# Mutating a minibinder against a Flavobacteriaceae DUF192 protein

The starting design is a helical minibinder of 63 residues, and it has no reliably predicted position on its target, a DUF192 domain-containing protein from Flavobacteriaceae.

Target sequence: MKFAYICLLSLVLIACKDEPKPSISVEEPQFKKEAEAYLVKATGDTLTSLDLEIADDEYQRQTGLMYRNSMQDNQGMLFVFPDEQLRSFYMKNTRIPLDLLFLDENYKIVDFQEDVKPMSEASLPSKVPAKFVLELNAKQSEALQLEIGDYLLLKD

Starting design: MEKKYTFKEAREIVKEFFEKYAGSGERSEKLLKILKKEKPKSKEDEKYIRKMLKQVLKFLKKQ

Structure prediction before any mutation:
Amino acid sequence: MKFAYICLLSLVLIACKDEPKPSISVEEPQFKKEAEAYLVKATGDTLTSLDLEIADDEYQRQTGLMYRNSMQDNQGMLFVFPDEQLRSFYMKNTRIPLDLLFLDENYKIVDFQEDVKPMSEASLPSKVPAKFVLELNAKQSEALQLEIGDYLLLKD
Amino acid sequence: MEKKYTFKEAREIVKEFFEKYAGSGERSEKLLKILKKEKPKSKEDEKYIRKMLKQVLKFLKKQ
């Protein structure tokens, strides 16, 4: 037990070594339903409901859906930022292919990054300032025919 | 919480964690700058890193 704890700290100190060593297995984080919401057409027609996990601090926003092996189509992660700005995301350590929806301060969709590649460290910028980002399974935006101006409506 | 770690040690733990485990999330320029080899000694940067360390250690303890 104590030796295993020391090995974990040694992993941090071994950053200079060229050995990729999976000495500690990270358990898959479980989806945590923290909110319910609807995806709604700009016309007001409800498309579907979602269970949401919320990422609203610096740690949560940077870990995202890391190491998750699956997510249900009625699930998503909502990233909450303190301000409306251009965003930059990536798919580092992310196994689930995703759609990224960039939302303004009124929860309206203003930009997409669709069907993004798992495990990619390439930057995924928004072209428009966003206060929220919604991550769904890849191809959900196409399946639901989501468009700029459609919006997320939180149930509370 | 972890006064036992110097700032340098705290930063290296946080850096290693995010380099290995960050996911489908924000690519934060603020975090990347603090984690680079430049070491500004502002109180704000230290507080930020120690707050991150607390979350990282909490996650690792759960494993």

Every structure and change in binding described here is computed, not measured. Each variant introduces binder mutations into the parent sequence, meaning the best design up to that point.

## Variant 1: Met52Asn

Met52Asn is evaluated for its effect on binding, and the prediction is roughly neutral. In helix 3, a flexible hydrophobic side chain becomes a short polar amide, which only grazes the target's Glu58 and Gln62. Such light contact probably adds little, and the parent sequence keeps its methionine.

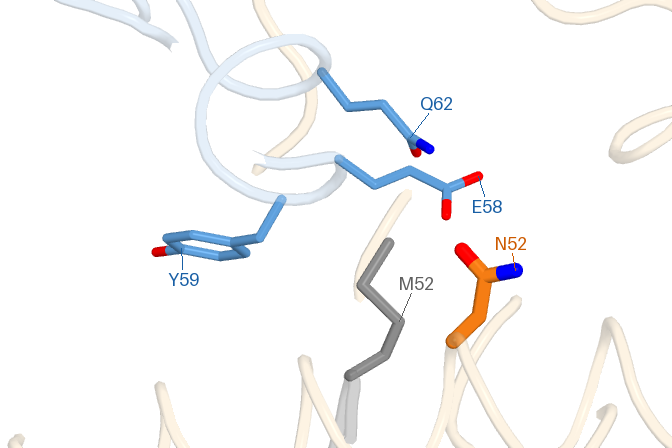
Met52Asn near target Glu58, Tyr59 and Gln62, with the old side chain gray, the new one orange and target residues blue. Only one of the repeated predictions is pictured each time, with dashes for its possible hydrogen bonds; the discussion ignores those that don't recur across predictions.

## Variant 2: Ser28Trp

The prediction for Ser28Trp lists its effect on binding as unfavorable. A small loop residue becomes a bulky aromatic one, but neither version docks convincingly, so contacts cannot explain the decline. Ser28 stays.

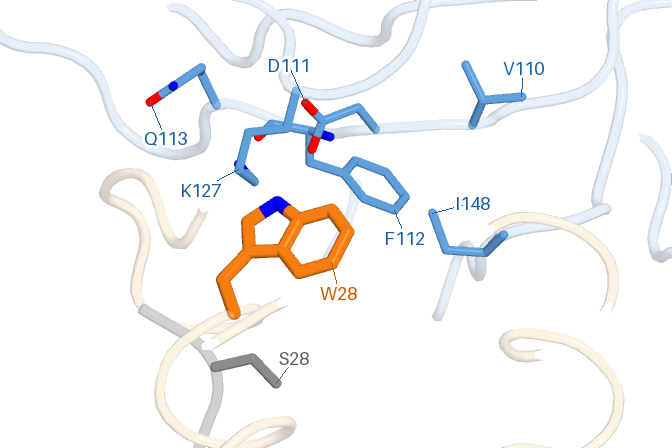
Ser28Trp near target Val110, Asp111, Phe112 and Gln113, with the old binder overlaid on the new pose.

## Variant 3: Phe18Lys

As a result of Phe18Lys, predicted affinity decreases. Trading an aromatic ring for a charge may disturb packing around helix 1, though the binder's placement is too uncertain before and after to tell. Phe18 is retained.

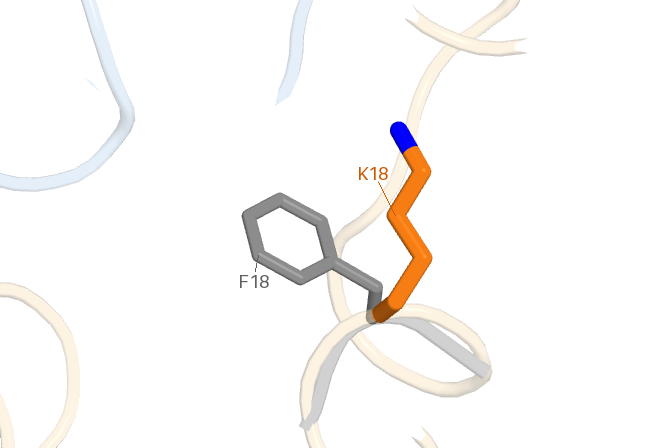
Phe18Lys with the old binder overlaid on the new pose and no target residue near enough to draw.

## Variant 4: Glu16Met, Ser24Glu and Phe59Tyr

Glu16Met, Ser24Glu and Phe59Tyr are assessed together, and the computed call is unfavorable. They remove a negative charge from helix 1, add one to the loop and put a hydroxyl on a helix 3 ring. There is still no dependable interface to interpret, and all three are dropped.

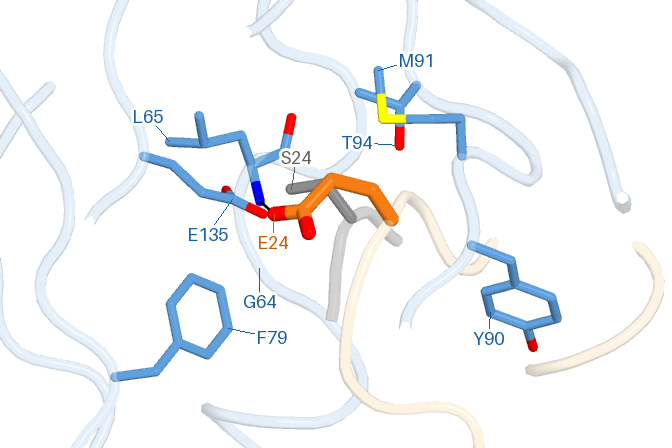
Ser24Glu with target Gly64, Leu65, Phe79, Tyr90, Met91, Thr94 and Glu135.

## Variant 5: Lys20Ile and Glu26Tyr

For Lys20Ile with Glu26Tyr, the modelled effect on binding is favorable. The previously unplaced binder now has a defined site. In its loop, Tyr26 forms a backbone-to-backbone hydrogen bond with target Arg61 and rests against that arginine and the target's Phe81 and Phe89. Ile20, in helix 1, only brushes target Tyr67 and Asn93.

An aromatic ring should suit two phenylalanines better than a carboxylate does, because burying a charge is costly. The contacts therefore point toward Tyr26, although the paired change cannot settle the credit. Both mutations enter the parent sequence.

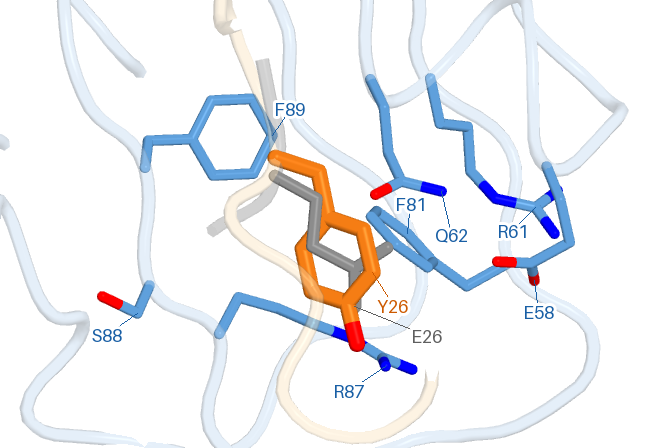
Glu26Tyr among target Arg61, Gln62, Phe81, Arg87 and Phe89.

## Variant 6: Ala22Gly

With Ala22Gly, predicted affinity increases greatly. This loop position gives up its packing against target Met66 but keeps its backbone hydrogen bond to target Asn93. Nearby, binder Gly23 exchanges a backbone bond with target Lys92 for one to Asn93, and binder Ser24 gains a hydrogen bond to the Lys92 backbone. Binder Phe17 now leans on target Thr63.

Glycine can adopt backbone angles that are unfavorable for alanine, which plausibly lets the loop settle into a better fit. A mutation can thus lose a contact of its own and still help its neighbors. Gly22 is carried forward.

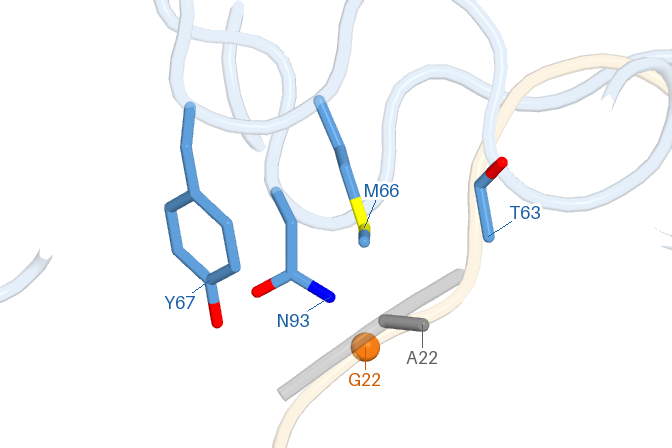
Ala22Gly beside target Thr63, Met66, Tyr67 and Asn93.

## Variant 7: Ile20Glu, Tyr26Glu and Gln55Arg

Ile20Glu, Tyr26Glu and Gln55Arg are evaluated as a set, and the prediction is strongly unfavorable. In the parent sequence, Ile20 touches target Leu13, Tyr26 lies against target Arg61, Phe81 and Phe89, and Gln55 meets target Tyr59. The variant has no reliable placement. Putting charges at two hydrophobic contacts is a possible cause, but the three effects cannot be separated. None is kept.

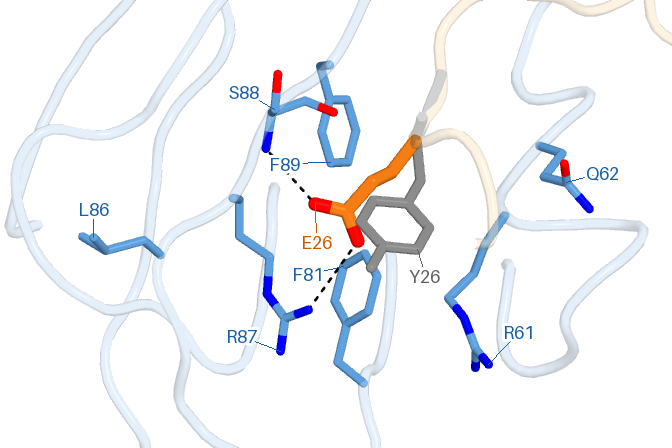
Tyr26Glu with target Arg61, Phe81, Leu86, Arg87 and Phe89.

## Variant 8: Arg27Met and Phe59Glu

The computed effect of Arg27Met with Phe59Glu is strongly unfavorable. Binder Arg27 normally pairs its backbone with target Ser88, lies along target Tyr90 and hydrogen bonds to the backbone of target Glu121. Binder Phe59 covers target Met66 and Tyr67. Methionine lacks arginine's side-chain hydrogen bond donors, and glutamate is a poor substitute for a nonpolar ring, so either could explain why docking becomes uncertain. The pair is discarded.

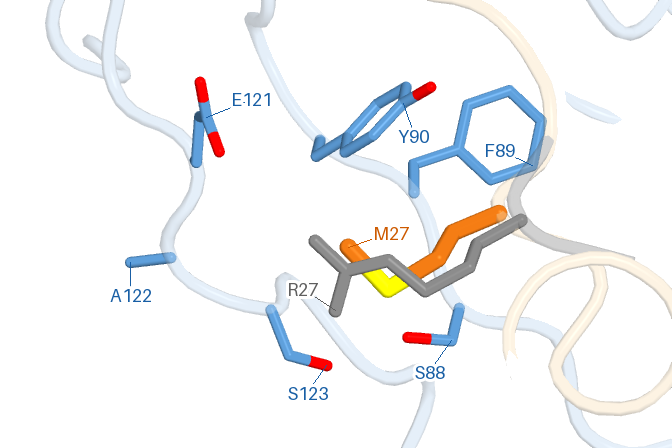
Arg27Met near target Ser88, Tyr90, Glu121 and Ser123.

## Variant 9: Gly23His and Arg27Trp

As a result of Gly23His and Arg27Trp, expected affinity falls sharply. The model no longer supports a definite complex, in which Gly23 bonded to target Asn93 and Arg27 engaged target Ser88, Tyr90 and Glu121. Two added rings may be too much for a closely fitted loop. The parent sequence stands.

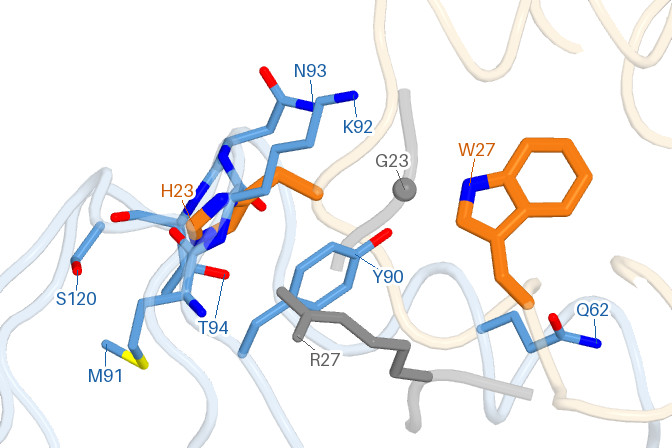
Gly23His and Arg27Trp overlaid on the parent's pose, near target Tyr90, Lys92, Asn93 and Ser120.

## Variant 10: Tyr21Arg and Tyr26Glu

Tyr21Arg and Tyr26Glu are examined for their effect on binding, and the computed verdict is strongly unfavorable. Tyr21, at the end of helix 1, makes a backbone hydrogen bond to target Tyr67, while Tyr26 occupies the target's aromatic patch. With both replaced by charged residues, the binder finds no clear site. Proximity to target Arg61 apparently does not rescue this glutamate variant, and both tyrosines stay.

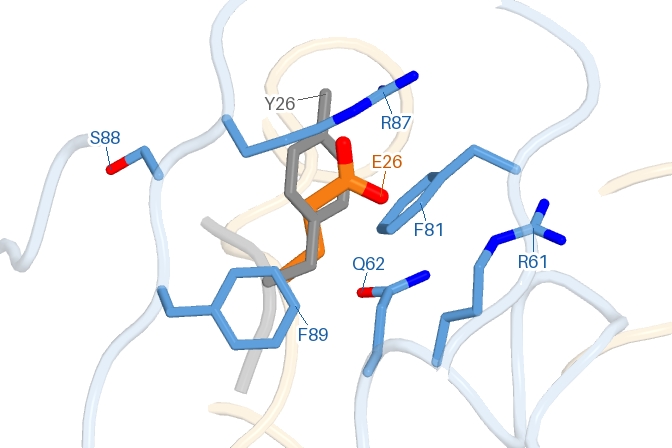
Tyr26Glu beside target Arg61, Gln62, Phe81 and Phe89.

## Variant 11: Tyr21Arg, Tyr26Glu and Ser28Gly

The prediction for Tyr21Arg, Tyr26Glu and Ser28Gly shows a strongly unfavorable effect. Besides both tyrosines, this variant removes a serine that touches target Gln62, and its placement is again unresolved. Extra loop flexibility at position 28 does not appear to compensate for the other changes. The set is rejected.

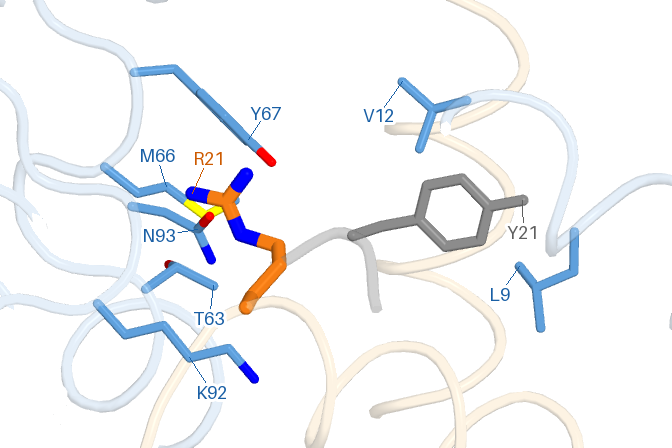
Tyr21Arg overlaid on the parent's pose, near target Leu9, Val12, Met66, Tyr67 and Asn93.

## Variant 12: Gln55Arg

With Gln55Arg alone, predicted affinity drops steeply. Gln55 in helix 3 rests on target Tyr59, whereas the arginine variant cannot be placed with confidence. Arginine can also pack against a tyrosine, so the contacts do not explain the loss. The parent sequence is unchanged.

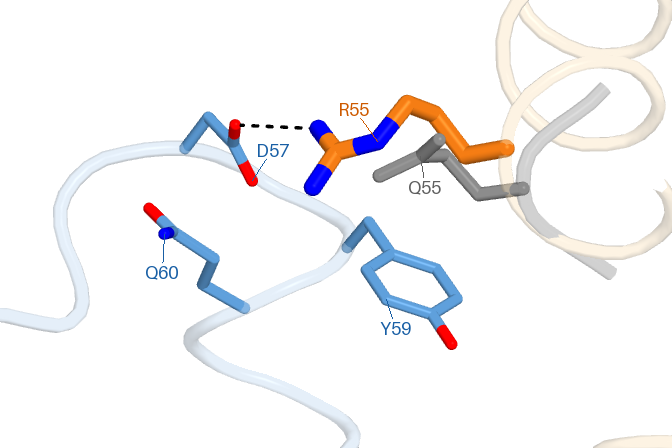
Gln55Arg with target Asp57, Tyr59 and Gln60.

## Variant 13: Met52Leu

Met52Leu is evaluated on its own, and the predicted effect is strongly unfavorable. Met52 sits against target Glu58 and Tyr59, and with leucine the binding mode becomes doubtful. Leucine is shorter and branched but similarly hydrophobic, and the contacts offer no clear reason for so large a change. This variant is set aside.

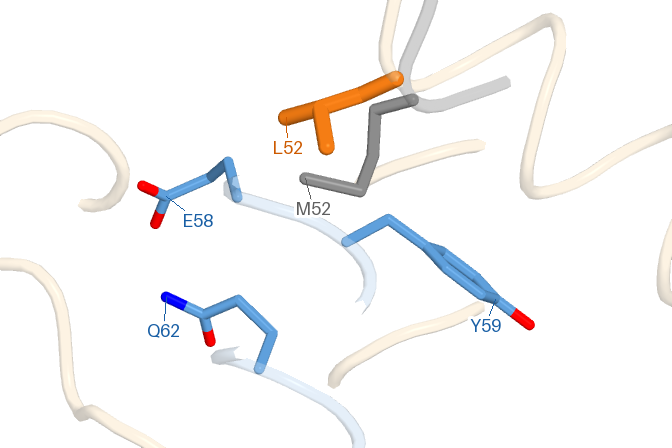
Met52Leu beside target Glu58, Tyr59 and Gln62.

## Variant 14: Tyr26Ala and Phe59Glu

For Tyr26Ala with Phe59Glu, the modelled effect is strongly unfavorable. Alanine removes the ring facing target Arg61, Phe81 and Phe89, and glutamate replaces the one facing target Met66 and Tyr67. Losing aromatic packing at either site, or both, could account for the lack of a settled complex. Neither mutation is adopted.

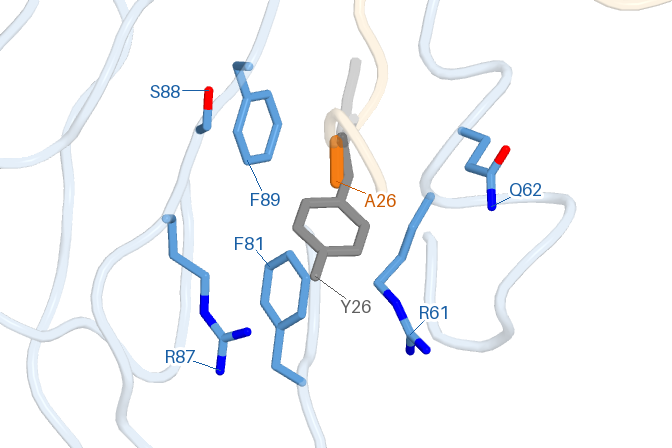
Tyr26Ala among target Arg61, Phe81, Ser88 and Phe89.

## Variant 15: Gly22Leu and Phe59Trp

As a result of Gly22Leu and Phe59Trp, computed affinity decreases greatly. The variant has no trustworthy orientation, whereas the parent's Gly22 bonds to target Asn93 and its Phe59 meets target Met66 and Tyr67. Leucine may restrict the loop, consistent with glycine's advantage over alanine, but the larger ring at position 59 could also interfere. Both mutations are dropped.

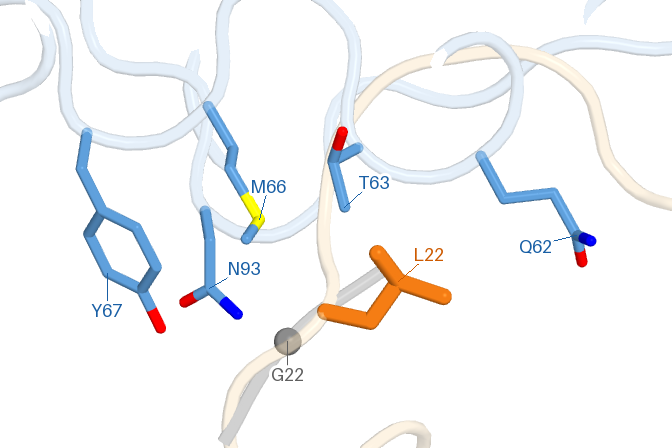
Gly22Leu near target Gln62, Thr63, Met66, Tyr67 and Asn93.

## Variant 16: Tyr26Asn and Arg27Val

Tyr26Asn and Arg27Val are assessed together, and the prediction is strongly unfavorable. The original side chains span the target's Arg61, Phe81, Phe89 and Tyr90, and their shorter replacements probably cannot cover that surface. Both could in principle keep the backbone hydrogen bonds, yet no convincing interface forms. The parent sequence is retained.

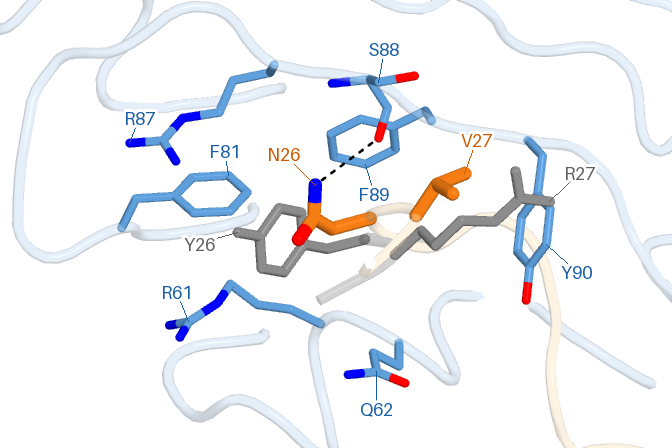
Tyr26Asn and Arg27Val with target Arg61, Phe81, Ser88, Phe89 and Tyr90.

## Variant 17: Tyr21Ile, Met52Leu and Gln55Arg

The prediction for Tyr21Ile, Met52Leu and Gln55Arg lists their joint effect as favorable. Ile21 keeps the backbone bond to target Tyr67 and adds hydrophobic contact with target Ile24. Leu52 takes over methionine's packing against target Glu58 and Tyr59. Arg55 still meets target Tyr59 and gains a salt bridge with target Asp57, which neutral glutamine cannot form. Elsewhere, binder Glu16 loses a hydrogen bond to target Ser10, and binder Leu31 leaves target Gln62.

Met52Leu and Gln55Arg are each predicted to be very harmful alone, so their effects depend on context. Ile21 may allow a seating that suits them, or the two may accommodate each other; no variant distinguishes these explanations. All three join the parent sequence.

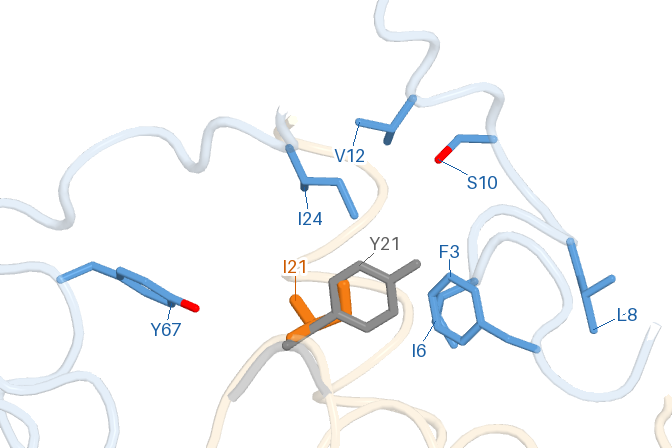
Tyr21Ile near target Leu8, Ser10, Val12, Ile24 and Tyr67.

## Variant 18: Gly23Gln

With Gly23Gln, predicted affinity falls sharply. Gly23 hydrogen bonds to target Asn93 through its backbone, and the glutamine variant loses any well-defined placement. As this is the only change, the position appears to need glycine's small size or conformational freedom, which also fits the variant containing Gly23His. Gly23 stays.

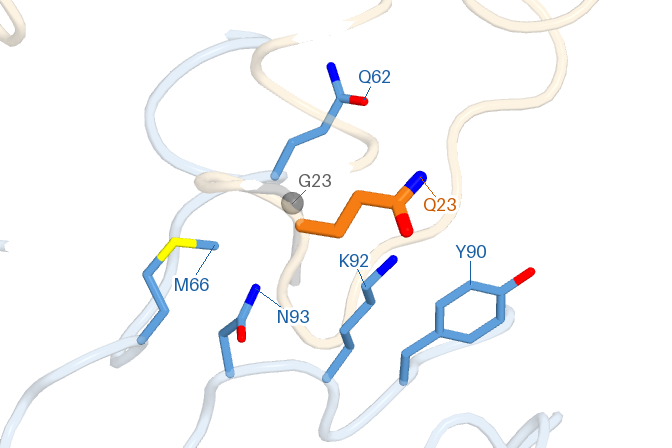
Gly23Gln beside target Gln62, Met66, Tyr90, Lys92 and Asn93.

## The resulting design

The best design overall is variant 17, which carries Lys20Ile, Tyr21Ile, Ala22Gly, Glu26Tyr, Met52Leu and Gln55Arg. It is predicted to bind far better than the starting design, with a confidently modelled interface.

Final sequence: MEKKYTFKEAREIVKEFFEIIGGSGYRSEKLLKILKKEKPKSKEDEKYIRKLLKRVLKFLKKQ

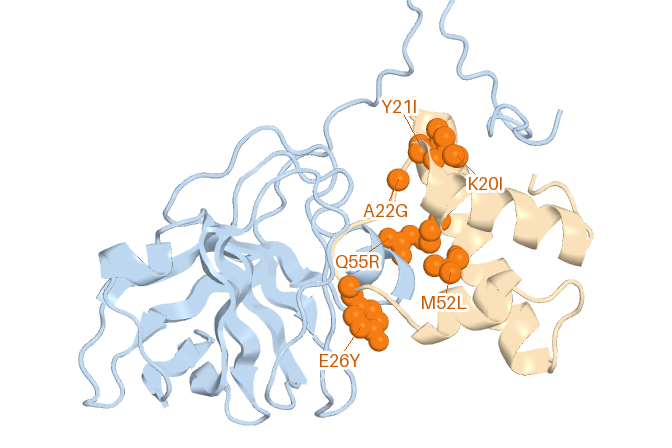
The whole final complex, with the target pale blue, the binder pale orange and side chains that differ from the start as orange spheres.

## What this target wants from a binder

The predictions favor a loop, binder positions 22 to 28, that makes extensive use of its backbone. Gly22 and Gly23 bond to target Asn93, Ser24 to target Gln62 and Thr63, Gly25 to target Tyr90, Tyr26 to target Arg61 and Arg27 to target Ser88. Single mutations support glycine at 22 and 23. An aromatic ring at 26, against target Phe81 and Phe89, and arginine at 27, along target Tyr90, also appear favored, though that evidence comes from combined mutations.

The helices complete the modelled interface. Binder Phe17, Leu52, Arg55 and Val56 gather around target Tyr59, binder Phe18 meets target Gln62, and binder Tyr48 hydrogen bonds to target Glu58 and Gln62. Hydrophobic side chains suit binder position 21, against target Ile24, and position 59, against target Val26 and Met66. Arginine at 55 complements target Asp57, but is favored only in the variant that also has Ile21 and Leu52.

The predictions argue against adding side chains at 22 or 23, and against combinations that put charged or small residues at 26 or glutamate at 59. They favor keeping Ile21, Leu52 and Arg55 together as a set.